User: The DUF4183 domain-containing protein from Bacillaceae presents a site crowded with carboxylates, with a few nonpolar side chains among them. How can an antibody Fv cover it when those acids are so costly to take out of water?

The target is: MAIIKPFLDAQRFAATIGDGTPDGDDLDFVFADTTPDAGLTAFPTVFASYNLYVNGVLQLDAESTFDGTTLTIIDGNLQNAGVPITIEFLVN

The starting Fv is: VH: EVQLQQSGAELVRPGASVKLSCKASGYTFILSSFHWVKQTPVHGLEWIGAIKVSSGNTVYNQKFKGKATLTADISSTTAYMELRSLTSEDSAVYFCISRDYPTGIHYWGQGTTLTVSS VL: DIVMTQSPSSLAVSAGEKVTLSCKSSQSLLSTIKGRNFLAWYQQKPGLSPTLLIYWASTRDSGVPDRFTGSGSGTDFTLTITSVQAEDLAVYYCKQNYYRYTFGGGTKLEIK

Reply: It needs to offer hydrogen bonds or opposite charges in return. All structures and binding effects here are computed, not measured. Binder residues are marked heavy or light and numbered sequentially along each chain, without an antibody numbering scheme.

User: What does the first trial, heavy S54R + light Y101F, do?

Reply: Heavy S54 only grazes target E63, while light Y101 rests against target D25 and hydrogen-bonds to it. The pair is favored by the calculation and becomes the running best. Heavy R54 forms a salt bridge with target E63, lies against L60 and bonds to the L58 backbone. Light F101 nearly loses target D25, which bonds to heavy H35 and light N97 instead. The arginine's reach and charge plausibly help, but neither mutation is tested alone.

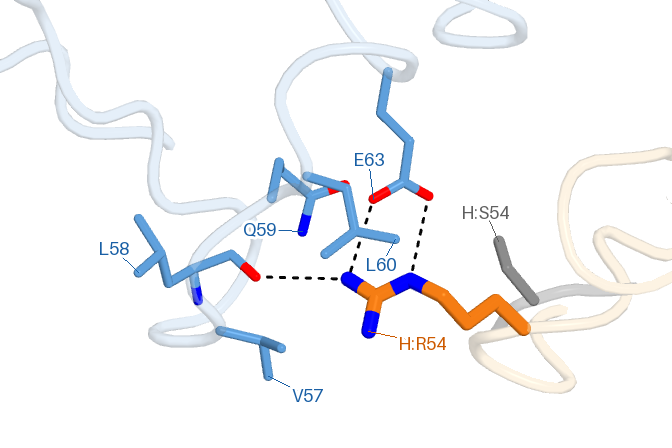
Heavy S54R near target L58, L60 and E63, with the old side chain gray, the new one orange and target residues blue. These views use one predicted model apiece and draw its polar contacts as dashes; the text goes by what most predictions agree on, which may be fewer bonds.

User: What about heavy R54N + light F38N?

Reply: Heavy R54 spans target L58, L60 and E63, and light F38 covers target D23 and G24. Predicted binding is about the same, so the running best stays. Heavy N54 hydrogen-bonds to target E63, light N38 bonds to the target G24 backbone, and light R36 pairs with target D23. These polar contacts may offset what is lost.

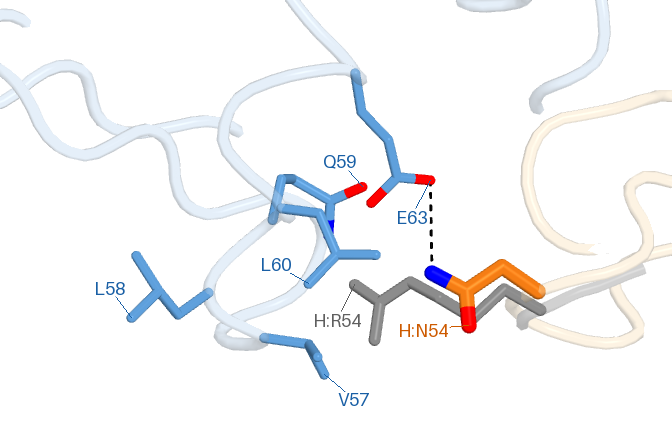
Heavy R54N near target L58, L60 and E63.

User: And light Y98D?

Reply: The tyrosine leans on target P22. Predicted binding is weaker, and the mutation is dropped. The aspartate's backbone bonds to target N77, but nearby light N97 and R100 lose hydrogen bonds to the target. An extra carboxylate probably unsettles this loop beside an acidic surface.

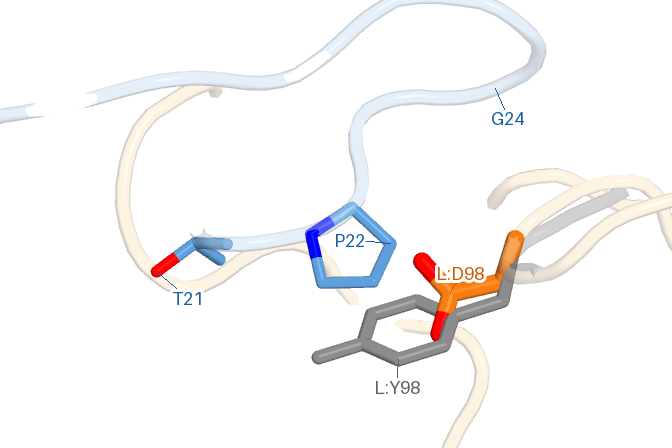
Light Y98D beside target T21, P22 and G24.

User: How does heavy H106R fare?

Reply: The histidine hydrogen-bonds to target D25. The calculation finds little difference, and histidine stays. Arginine makes a salt bridge with target D25, but heavy K52 loses its own with target D75, so the effects may cancel.

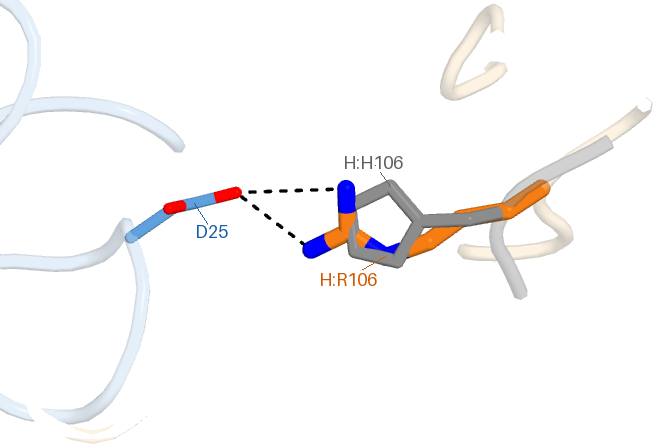
Heavy H106R at target D25, with the old binder laid onto the new pose.

User: What happens with heavy R54E + light S31F + light F38Y?

Reply: Heavy R54 pairs with target E63, light S31 brushes target P22, and light F38 sits on target D23 and G24. The set is strongly disfavored by the calculation and discarded. Heavy E54 still touches target L60 but brings negative charge close to E63. Light F31 lies against target T21, D23 and D28, and light Y38 adds a hydrogen bond to target D23. Repulsion is a likely cause, though the light mutations may contribute.

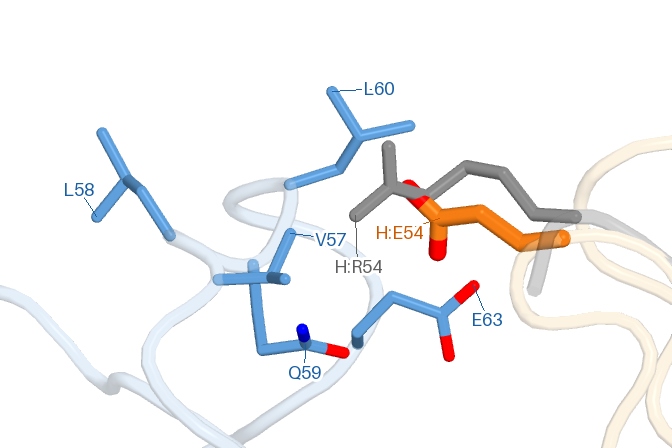
Heavy R54E near target L58, L60 and E63.

User: And heavy K52H + heavy R99E?

Reply: Heavy K52 forms a salt bridge with target D75, and heavy R99 with target D25, D26 and D75. Predicted binding is far weaker, so neither mutation is kept. The histidine hardly reaches the target, and the glutamate sits against target D25. Losing attraction while adding repulsion probably explains the large drop.

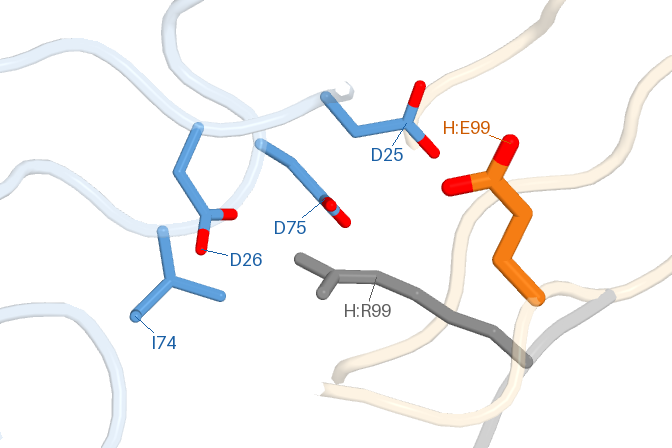
Heavy R99E among target D25, D26, I74 and D75.

User: What of heavy H35L + heavy R99F + light Y99N?

Reply: Heavy H35 bonds to target D25 and touches L78, heavy R99 serves the aspartate cluster, and light Y99 rests on target N77. The calculation strongly disfavors this trial, and the running best stands. Heavy L35 makes no lasting target contact, heavy F99 lies against target D25 and L78, and light N99 touches target P22 and bonds to N77. A nonpolar ring likely covers the acid without satisfying it, although its share of the loss is not isolated.

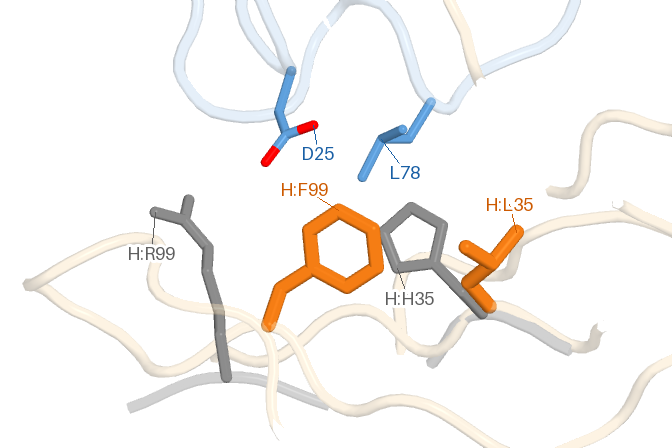
Heavy R99F + heavy H35L near target D25 and L78, with the old binder laid onto the new pose.

User: How about heavy R54F + heavy V59S + light T32R?

Reply: Heavy R54 engages target L58, L60 and E63, heavy V59 touches target L78 and Q79, and light T32 has no stable contact. Predicted binding is weaker, and all three are left behind. Heavy F54 keeps only target L60, heavy S59 bonds to the target L78 backbone, and light R32 finds no partner. Heavy R99 also loses its salt bridge to target D25. Lost charge pairing and poorer packing around target L78 may both matter.

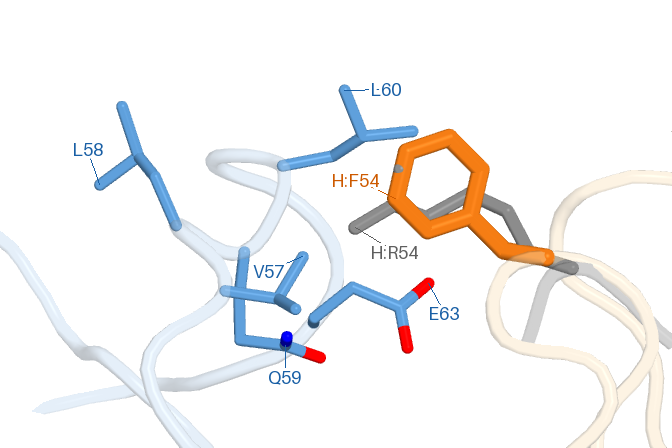
Heavy R54F near target L58, L60 and E63.

User: What does heavy T58K do?

Reply: The threonine just skims target N80. Predicted binding is essentially unchanged, and threonine stays. Lysine skims the same residue, suggesting that positive charge adds little without an acid in reach.

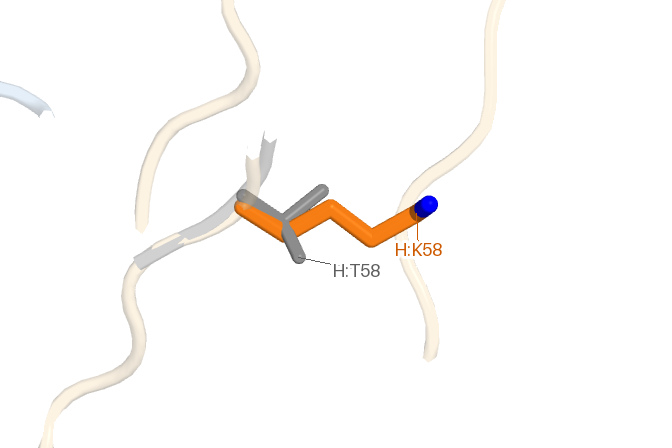
Heavy T58K, with no target residue close enough to be drawn.

User: And light S31N?

Reply: The serine makes only glancing contact with target P22. This mutation is favored by the calculation and joins the running best. Asparagine hydrogen-bonds to both the target P22 backbone and D28, and light K34 gains a bond to target T72, though some neighboring packing is lost. The longer amide probably reaches partners that serine cannot.

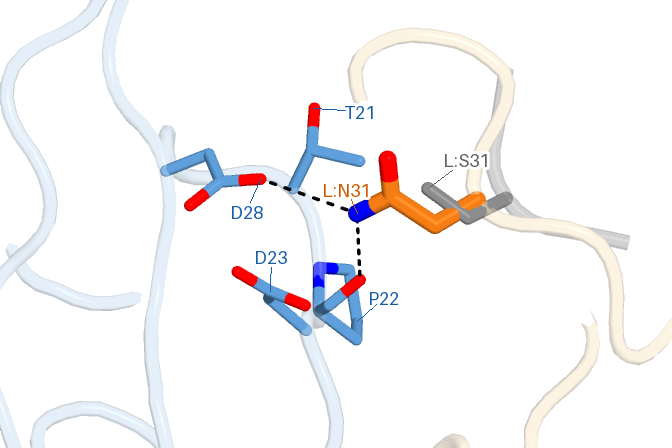
Light S31N among target T21, P22, D23 and D28.

User: What comes of heavy R54S + light N31S + light I33L?

Reply: Heavy R54 contacts target L60 and E63, light N31 bonds to target P22 and D28, and light I33 touches target T21 and T70. The calculation disfavors the set, so it is dropped. Heavy S54 offers target E63 only a hydrogen bond, light S31 loses steady contact, and light L33 rests on target T21 and D28. Undoing two retained mutations likely accounts for this, leaving the leucine's own effect unknown.

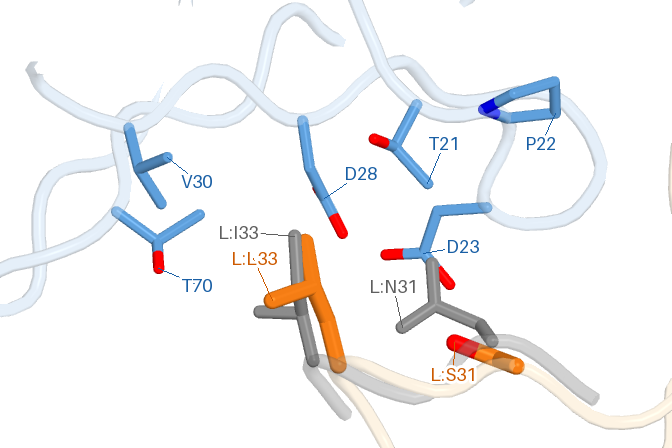
Light I33L + light N31S near target T21, P22, D28 and T70.

User: And heavy H106Y + light F38L + light F101W?

Reply: Heavy H106 bonds to target D25, light F38 covers target D23 and G24, and light F101 scarcely meets target D25. Predicted binding is stronger, and all three enter the running best. Heavy Y106 and light L38 keep their predecessors' contacts, while light W101 lies against target D25 and hydrogen-bonds to it. Heavy H35 loses its bond to that acid, and heavy L31 settles onto target L60 and A62. Tryptophan's broad ring and NH donor may help, but the gain belongs to the whole set.

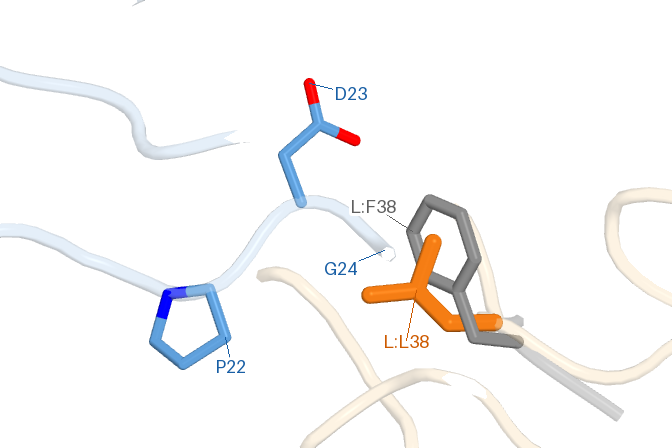
Light F38L beside target P22, D23 and G24.

User: How does heavy R99D fare?

Reply: The arginine now forms salt bridges with target D26 and D75. The mutation is disfavored by the calculation, and arginine stays. Aspartate loses both bridges and lies near target D25 and D75. As a single mutation, it supports the inference that charge matters here.

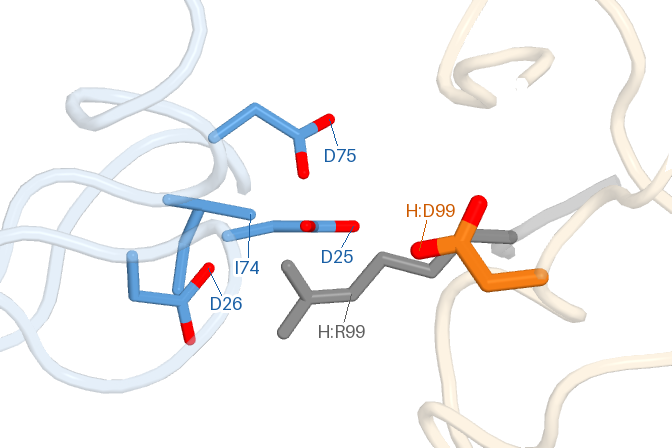
Heavy R99D among target D25, D26, I74 and D75.

User: What about light I33F + light L38A?

Reply: Light I33 touches target T21 and V30, and light L38 touches target D23 and G24. The calculation rates the pair about level with the running best, which stays. Phenylalanine adds contact with target D28, while alanine only grazes G24. Either the packing changes balance, or neither matters much.

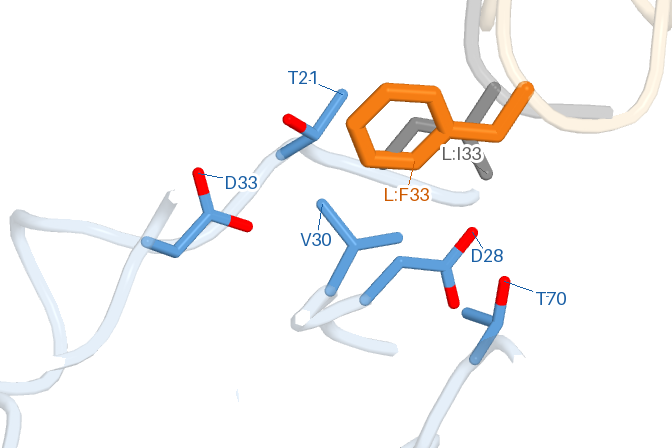
Light I33F near target T21, D28 and V30.

User: And light Y98R?

Reply: The tyrosine rests on target P22, and its backbone bonds to N77. Predicted binding holds about steady, and tyrosine is retained. Arginine keeps the backbone bond and gives up the packing. Since it also lacks the ring, the earlier penalty for aspartate more likely reflects negative charge.

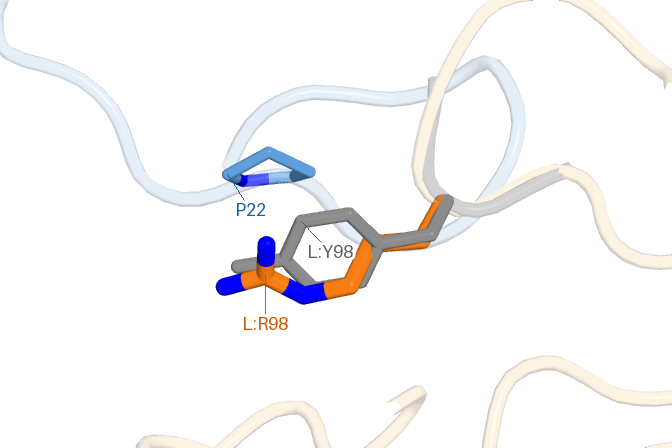
Light Y98R beside target P22.

User: What does heavy Y106N do?

Reply: The tyrosine hydrogen-bonds to target D25. The calculation shows no clear preference, so tyrosine stays. Asparagine makes no lasting target contact, which suggests that this bond is dispensable, perhaps because light W101 also serves that acid.

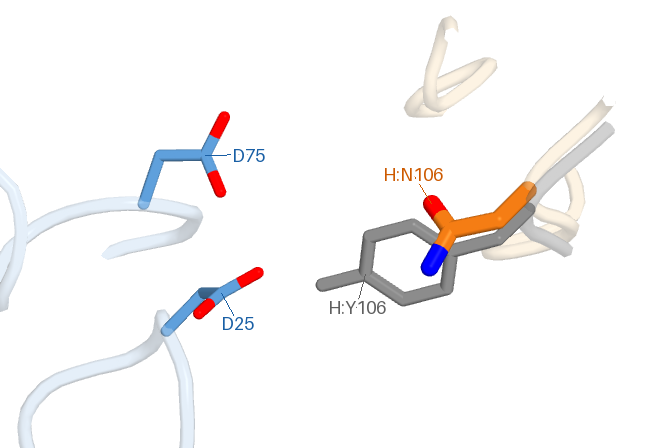
Heavy Y106N near target D25 and D75.

User: Which design is best overall?

Reply: It carries heavy S54R + heavy H106Y + light S31N + light F38L + light Y101W. Its predicted binding is far stronger than the starting design's, and its interface is modelled with confidence.

Its sequences are: VH: EVQLQQSGAELVRPGASVKLSCKASGYTFILSSFHWVKQTPVHGLEWIGAIKVRSGNTVYNQKFKGKATLTADISSTTAYMELRSLTSEDSAVYFCISRDYPTGIYYWGQGTTLTVSS VL: DIVMTQSPSSLAVSAGEKVTLSCKSSQSLLNTIKGRNLLAWYQQKPGLSPTLLIYWASTRDSGVPDRFTGSGSGTDFTLTITSVQAEDLAVYYCKQNYYRWTFGGGTKLEIK

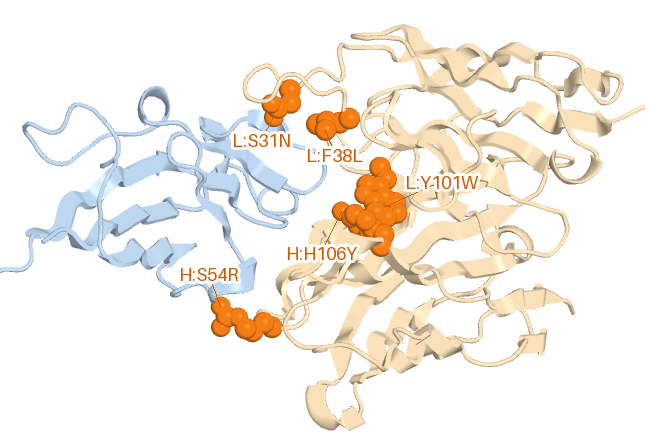
The whole final complex, with the target pale blue, the binder pale orange and side chains that differ from the start as orange spheres.

User: So what does this target want from a binder?

Reply: The predictions favor positive charges and hydrogen-bond donors aimed directly at its acids. They favor arginine at heavy 99, facing target D26 and D75, and asparagine at light 31, reaching target P22 and D28. Arginine at heavy 54, by target E63, and tryptophan at light 101, by target D25, belong to favored combinations, although asparagine at heavy 54 is tolerated alongside light F38N. In the model, heavy K52 also holds target D75, while heavy L31 and V59 cover the nonpolar target residues L60, A62 and L78.

Heavy 58 and 106 and light 33 and 38 appear more forgiving, and extra positive charge at heavy 58, heavy 106 or light 98 brings no predicted gain. The calculations argue against acidic side chains at heavy 99 and light 98. With evidence only from combined mutations, they also argue against glutamate at heavy 54 and against replacing the arginine at heavy 54 or 99 with a nonpolar ring.